# Substitutions in a minibinder against an NAD(P)-binding domain-containing protein

The target was an NAD(P)-binding domain-containing protein from Mesangiospermae, possibly a single domain of it.

Target sequence: MLLFHGNLDQFYKADRGAHNYYLEKGIVDGRPDHILNLIHYEDAASLSVAIMKKKFRGQIYLGCDDHPLSRQEMMDLVNKSGKFSKKFDKFTGTDGPLGKRLSNTRTRQEVGWEPKYPSFARFLESRI

Starting binder: MSDEDVYRIIFDPDDPGGRFLMIINGKIVGLDVELKEGESDEELKERILKKIIELIEELKKEKQ

In silico complex, binder last:
Amino acid sequence: MLLFHGNLDQFYKADRGAHNYYLEKGIVDGRPDHILNLIHYEDAASLSVAIMKKKFRGQIYLGCDDHPLSRQEMMDLVNKSGKFSKKFDKFTGTDGPLGKRLSNTRTRQEVGWEPKYPSFARFLESRI
Amino acid sequence: MSDEDVYRIIFDPDDPGGRFLMIINGKIVGLDVELKEGESDEELKERILKKIIELIEELKKEKQ
């Protein structure tokens, strides 16, 4: 069984995900220190294949990369990368949930799966 | 978003069709994937990738 932690915005690829939404808005009313547990769409798919092929039973796995980061950290990486036509301006919110930092260590060890993109930073270093 | 938005995927080992159950925004959602004879892991991954993208986009429309 595979777990994807967080909300609909935890899944990403180059042109989809929270980073793309924030870039389009430029200024976002959300707290900058909220923690995201991201996973690239390709990694979500490969983890699903691994679970299906190994026929694990009655198990709950966390489906996230191993590098949780704040909204601010994510957008700092986006701005620094030079890979987007827009720059993100700022978060203006001061309230809301902080989120939790999750680990994919059990998923990697028990499923025998490794993400192609172990972090959002590693994704941005890739040619996509 | 709150901590209740944590997602889960529940595999049903008695479903030979390779059905996955996911918990996204507190909702149990299914992803049906049929295994095909002669299909490579990479081909299966690409099919699942497309299904996950479609599912997430559909769920985003429902949230709007």

All structures and binding outcomes described here were predicted by computation, and none was measured.

## Variant 1

On the binder, Asp5→Asn + Tyr7→Phe + Phe20→Pro was about neutral in the calculation, so the starting sequence remained the working design. Tyr7 had rested on target Gly6, whereas Phe7 met target Leu3 and formed a backbone hydrogen bond with target Gly63. Asn5 reached target His5 and Gly6, but Pro20 lost target Ser48. Proline generally suits strands poorly and may have offset any gain.

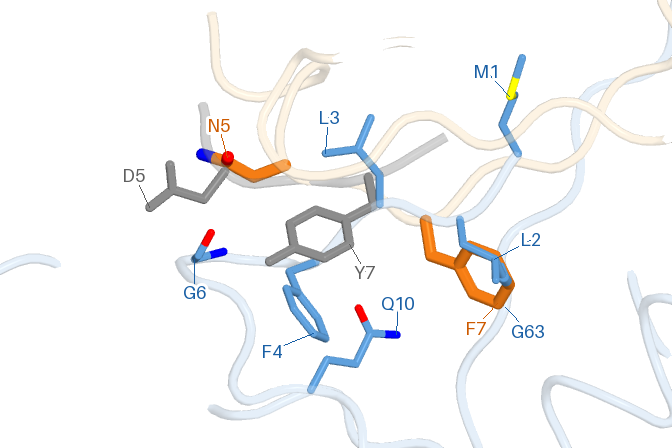
Tyr7→Phe + Asp5→Asn near target Leu3, Gly6 and Gly63, with old side chains gray, new ones orange and target residues blue. These views use one predicted model apiece and draw its polar contacts as dashes; the text follows the consensus of the predictions, so the two can differ.

## Variant 2

Tyr7→Asn + Ile24→Tyr + Leu44→Val was strongly disfavored and was dropped. Asn7 only grazed the target, while Val44 still met target Val49. Tyr24 added a hydrogen bond to the backbone of target Leu8, but binder Asn25 lost target Asn7. Removing the ring at binder position 7 was one plausible cost.

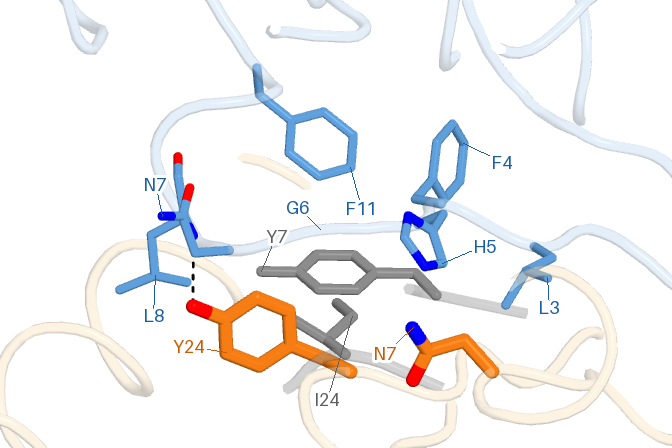
Tyr7→Asn + Ile24→Tyr beside target Gly6, Asn7 and Leu8.

## Variant 3

The calculation favored Tyr7→Phe + Ile10→Arg + Ile48→Leu, which became the working design. Binder position 7 left target Gly6 to settle among target Phe11, Ile39 and Ala44, bonding backbone to backbone with Gly63. These nonpolar surroundings probably suited a ring without a hydroxyl. Arg10 lay along target Gly58, Gln59 and Ile60, and Leu48 retained target Ser48. Phe7 had also appeared in the neutral variant 1, so it could not take sole credit.

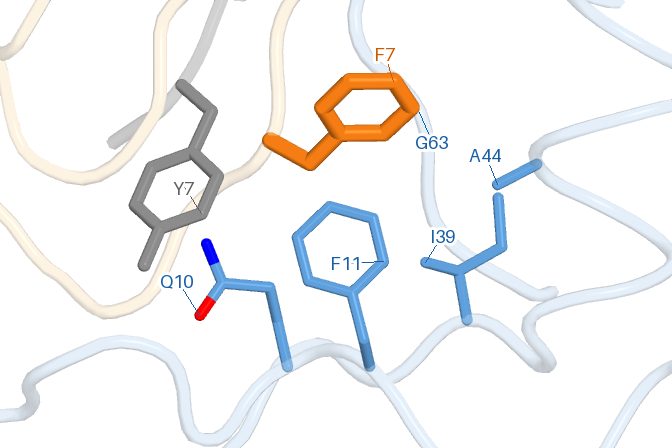
Tyr7→Phe among target Phe11, Ile39, Ala44 and Gly63, with the old binder overlaid on the new pose.

## Variant 4

Asp5→Gly + Val6→Thr + Lys63→Ala was favored by the calculation and carried forward. Gly5 removed a negative charge near target Asp9, and Thr6 preserved a backbone hydrogen bond to target Gln10. The bonds from Asp5 and Lys63 to target Asn7 disappeared. Relief of charge repulsion may have outweighed those losses.

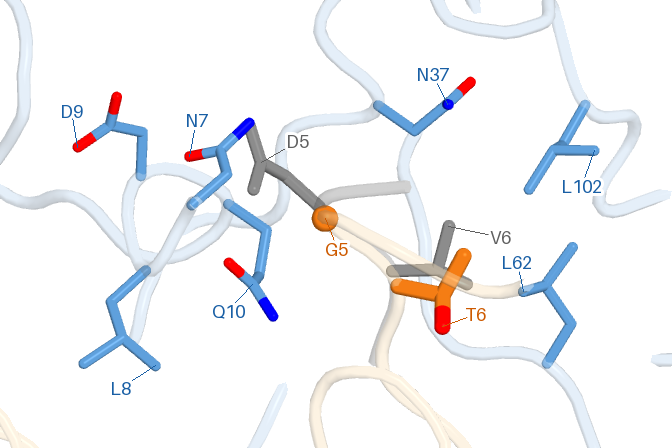
Asp5→Gly + Val6→Thr near target Asn7, Asp9 and Gln10.

## Variant 5

The calculation disfavored Phe20→Val + Asn25→Asp + Ile56→Val, and the working design stood. The smaller Val20 held target Met52 but lost Ser48. Asn25 had hydrogen-bonded to target Asn7 and Gln10, whereas Asp25 merely leaned on target Leu8. Val56 kept target Phe11 and Tyr41, so the missing hydrogen bonds offered one explanation.

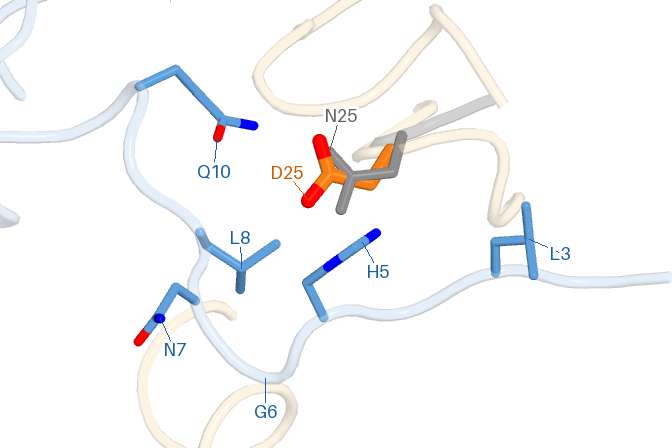
Asn25→Asp beside target Asn7, Leu8 and Gln10.

## Variant 6

Glu4→Asp + Gly5→Asp + Thr6→Ser + Arg10→Ile was heavily disfavored and set aside. The shorter Asp4 lost a hydrogen bond to the backbone of target Asn7, and Ser6 bonded to target Gly6 instead of Gln10. Ile10 kept target Ile60 but traded Gly58 for Met1 and Leu3, while binder Arg8 lost target Tyr61. The binder's opening loop and strand seemed less well seated.

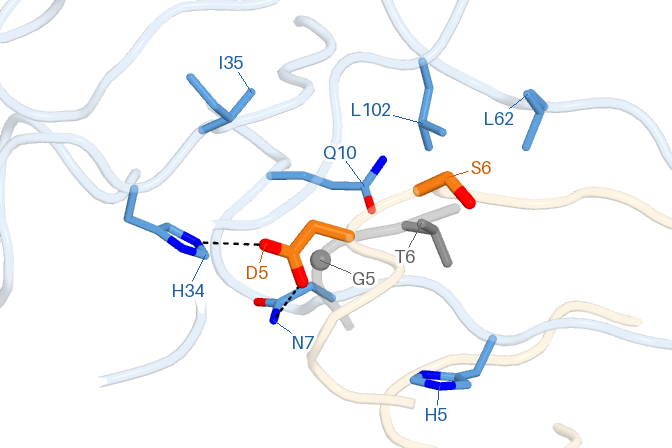
Gly5→Asp + Thr6→Ser near target Asn7, Gln10 and His34.

## Variant 7

Arg8→Met + Leu44→Tyr + Lys45→His + Glu57→Ser made little difference to the calculation and was not adopted. Met8 retained target Ile60, Tyr61 and Leu62. Tyr44 reached target Met52 as binder Val33 and Leu35 left it. Salt bridges to target Glu42 and Arg16 vanished, although His45 bonded to the Glu42 backbone. Those bridges were apparently dispensable or compensated for.

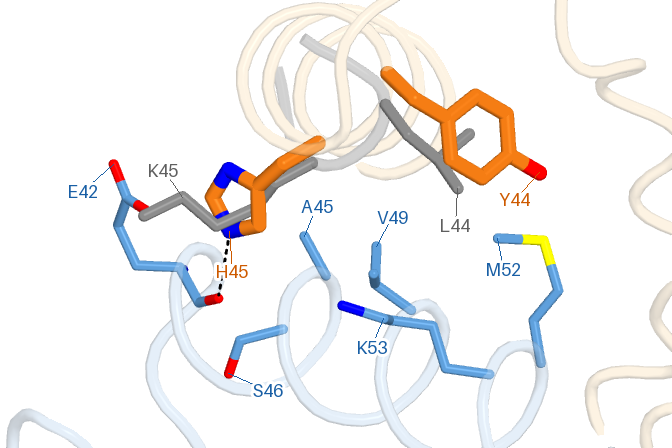
Lys45→His + Leu44→Tyr facing target Glu42, Val49 and Met52.

## Variant 8

Ile23→Thr + Asp41→Pro + Leu44→Ala + Glu62→Lys was disfavored by a wide margin and discarded. Thr23 lost target Ile60, and Lys62 lost target Met1. Pro41 gave up target Val49 and the salt bridge to Lys53. Ala44 still touched target Val49, but binder Lys45 and Leu48 no longer did, suggesting looser packing between the helices.

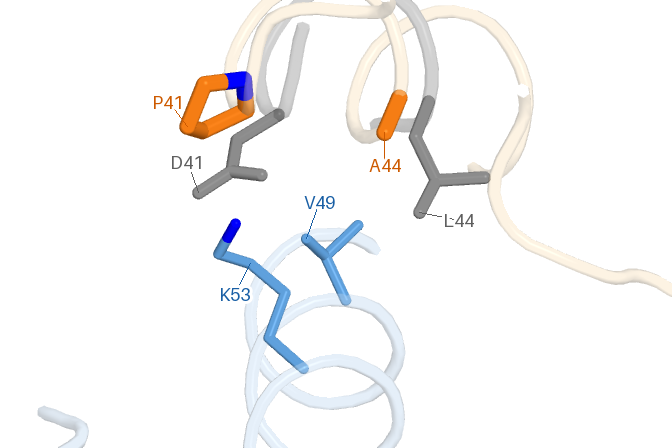
Asp41→Pro + Leu44→Ala opposite target Val49 and Lys53.

## Variant 9

Phe20→Val + Asn25→Asp + Leu31→Asn + Ile56→Val was favored by the calculation and became the working design. Val20 exchanged target Ser48 for Ile51 while keeping Met52. Asp25 hydrogen-bonded to target Gln10 and the Leu8 backbone, and Val56 kept target Phe11 but lost Tyr41.

Only Leu31→Asn separated this sequence from the disfavored variant 5, so it made the difference in this background. Neither residue at binder position 31 had a lasting target contact, so the effect was presumably indirect, perhaps through the shape of its loop.

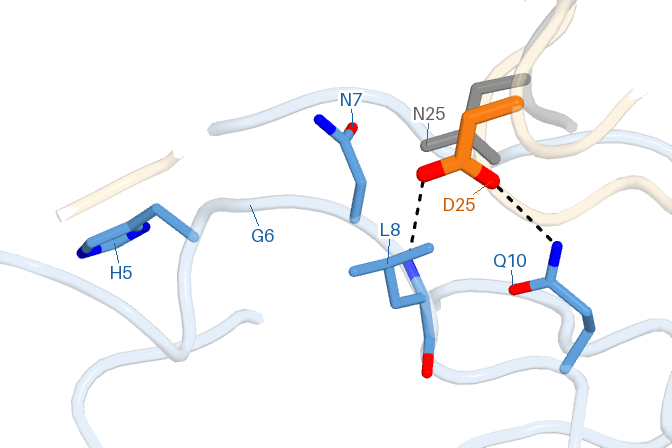
Asn25→Asp alongside target Asn7, Leu8 and Gln10.

## Variant 10

The calculation was essentially indifferent to Arg8→Lys + Glu34→Ala + Leu35→Ile, leaving the working design unchanged. Lys8 kept target Ile60 and Leu62 without Tyr61, and Ile35 kept target Met52 without Lys53. Binder position 34 stayed peripheral. The similar side chains at 8 and 35 probably preserved enough packing.

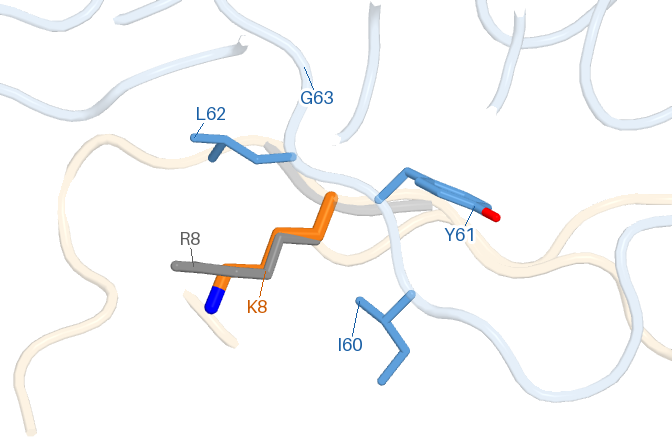
Arg8→Lys over target Ile60, Tyr61 and Leu62.

## Variant 11

Phe7→Met + Leu59→Phe + Gln64→Leu was strongly disfavored and was not kept. Met7 retained the ring's partners and added target Phe4, His5 and Gln10, while Phe59 stayed on target Leu8 and Leu64 made no lasting contact. However, binder Thr6 lost its bond to target Gln10, and binder Ile9 lost target Ser48. These mixed changes did not readily explain so large a drop.

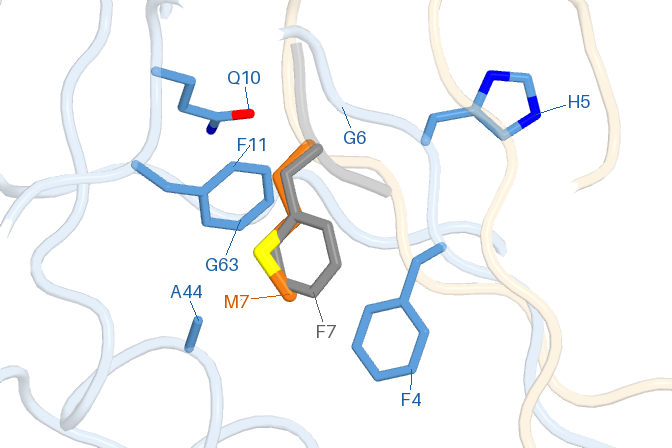
Phe7→Met among target Phe4, His5, Phe11 and Gly63.

## Variant 12

The calculation sharply disfavored Ile9→Ser + Lys45→Leu + Lys60→Arg, which was dropped. Ile9 had nestled against target Leu47, Ser48 and Ile51 and paired with the Tyr61 backbone; the small, polar Ser9 kept none of this. Leu45 lost the salt bridge to target Glu42, although Arg60 gained a bond to the backbone of target Leu8. The binder shifted, plausibly for want of a hydrophobic anchor at position 9.

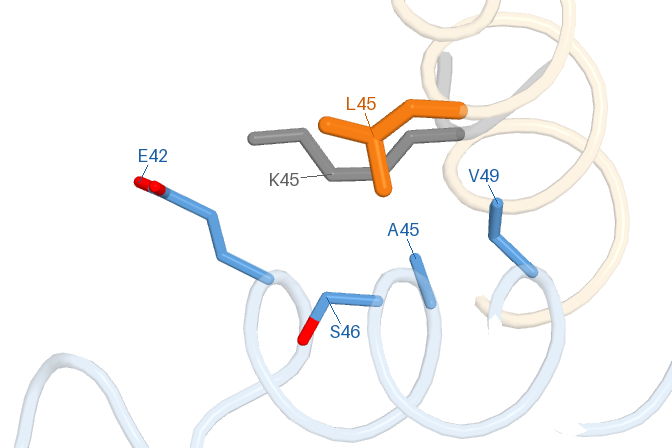
Lys45→Leu facing target Glu42, Ala45, Ser46 and Val49.

## Variant 13

Gly5→Glu + Val56→Thr + Glu57→Lys + Lys60→Tyr was heavily disfavored and went no further. Lys57 replaced the salt bridge to target Arg16 with a like charge, and Glu5 returned an acid to the opening loop. Thr56 gained a hydrogen bond to target Tyr41 and Tyr60 stayed on target Leu8, but the binder moved. Reversing the charge at binder position 57 may have cost more than removing it in variant 7.

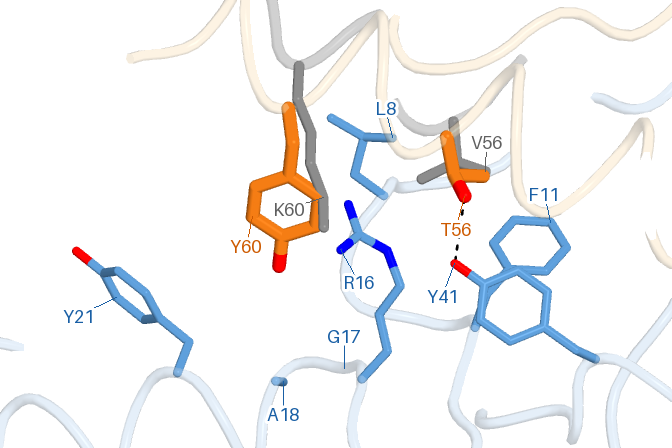
Val56→Thr + Lys60→Tyr near target Leu8, Phe11 and Tyr41.

## Variant 14

Glu4→Asp + Ile9→Tyr + Phe11→Gln + Leu48→Val was strongly disfavored, and the working design stayed. In a displaced pose, Tyr9 met only target Gly58, Gln11 lost target Lys55 and Phe56, and Val48 lost target Ser48 and Met52. Tyrosine was perhaps too bulky for the site that isoleucine had filled, though the other losses could also have contributed.

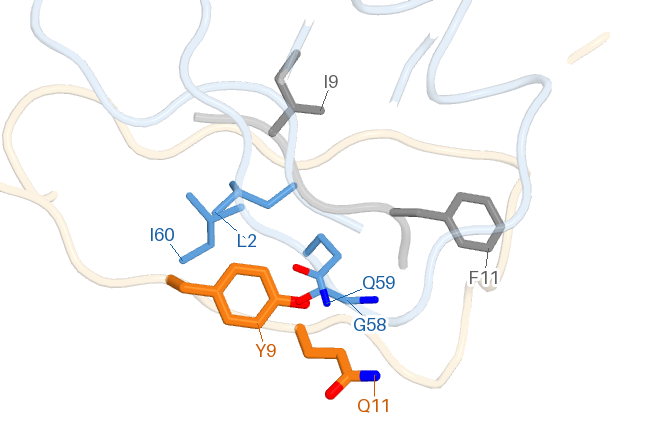
Ile9→Tyr + Phe11→Gln near target Gly58, Gln59 and Ile60, with the old binder overlaid on the new pose.

## Variant 15

Val20→Leu + Met22→Gln + Lys60→Ile + Gln64→Lys was greatly disfavored by the calculation and set aside. Leu20 kept target Met52 but lost Ile51, while the other substituted positions changed little in their contacts. Elsewhere, binder Phe11 lost target Phe56, and binder Asp25 lost its bond to target Leu8. The polar Gln22 might have disturbed the binder's own packing, but the contacts left the cause uncertain.

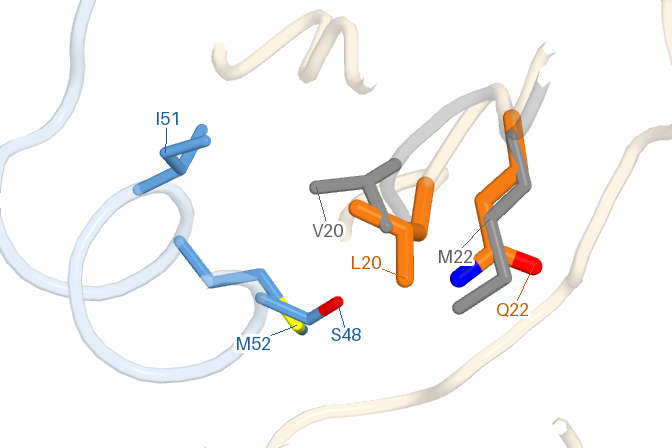
Val20→Leu + Met22→Gln beside target Ser48, Ile51 and Met52.

## Variant 16

The calculation heavily disfavored Ile24→Phe + Asp25→Ile + Ile52→Phe + Lys60→Phe, which was discarded. Phe24 and Phe52 both lost target Phe11, and Ile25 lacked the aspartate's hydrogen bonds. Phe60 remained on target Leu8, but the binder shifted and its Phe7 lost the backbone bond to target Gly63. The added rings may have crowded the interface.

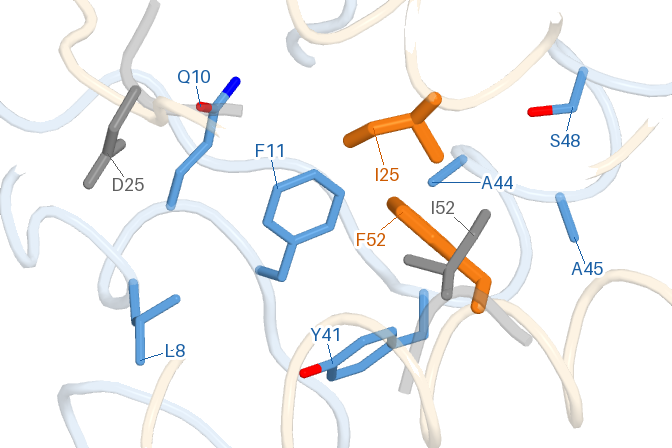
Ile52→Phe + Asp25→Ile near target Gln10, Phe11 and Tyr41.

## Variant 17

Thr6→Val + Lys45→Pro + Gln64→Met was strongly disfavored and was not adopted. Val6 added target Leu102, and Met64 settled against target Met1. Pro45 kept only target Val49, losing Ala45, Ser46 and the Glu42 salt bridge. Since variant 7 had tolerated losing that bridge, distortion of the binder helix by proline seemed the likelier cause.

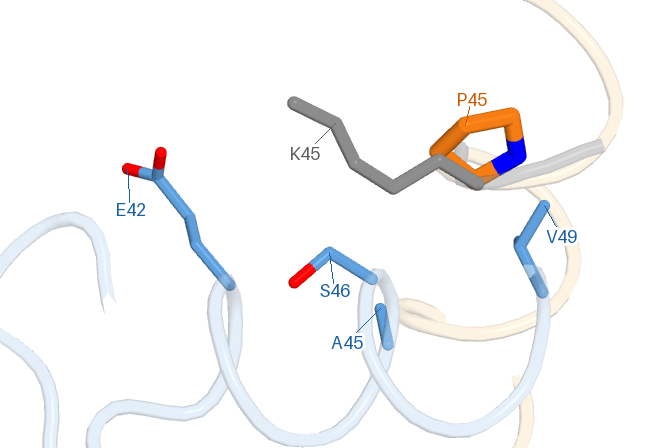
Lys45→Pro opposite target Glu42, Ala45, Ser46 and Val49.

## The final design and what the predictions favored

Variant 9 was the best design overall, combining its own substitutions with those of variants 3 and 4. The calculation strongly favored it over the start, and its interface was predicted with confidence.

Final binder: MSDEGTFRIRFDPDDPGGRVLMIIDGKIVGNDVELKEGESDEELKERLLKKIIELVEELKKEAQ

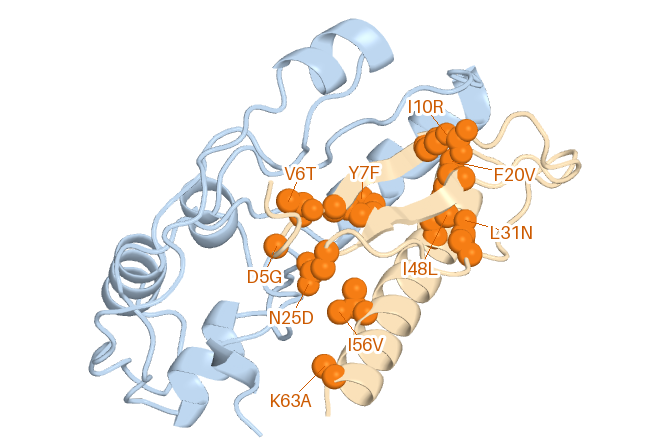
The whole final complex, with the target pale blue, the binder pale orange and side chains that differ from the start as orange spheres.

The predictions favored a first binder strand paired with the backbone of target Tyr61 and Gly63. Its apparent anchors were a nonpolar ring at 7, against target Phe11, Ile39 and Ala44, and isoleucine at 9, against target Leu47 and Ile51. A long side chain at binder position 8 and phenylalanine at 11 extended this surface.

Along the binder helix, the favored pattern was aliphatic residues at 44, 48, 52 and 56, covering target Met52, Val49, Ala45, Tyr41 and Phe11. Binder Asp41, Lys45 and Glu57 complemented target Lys53, Glu42 and Arg16, although the latter two bridges were replaceable in one variant. Binder Val20, the hydrogen-bonding Asp25 and Val56 were favored only together with Asn31.

Disfavored variants carried an acid at binder position 5, serine or tyrosine at 9, a positive charge at 57, rings at 24 and 52, or proline in the helix. Each came with other substitutions, so these were tentative things to avoid. Every variant that displaced the final design's pose was strongly disfavored, suggesting that predicted binding depended on keeping the first strand seated.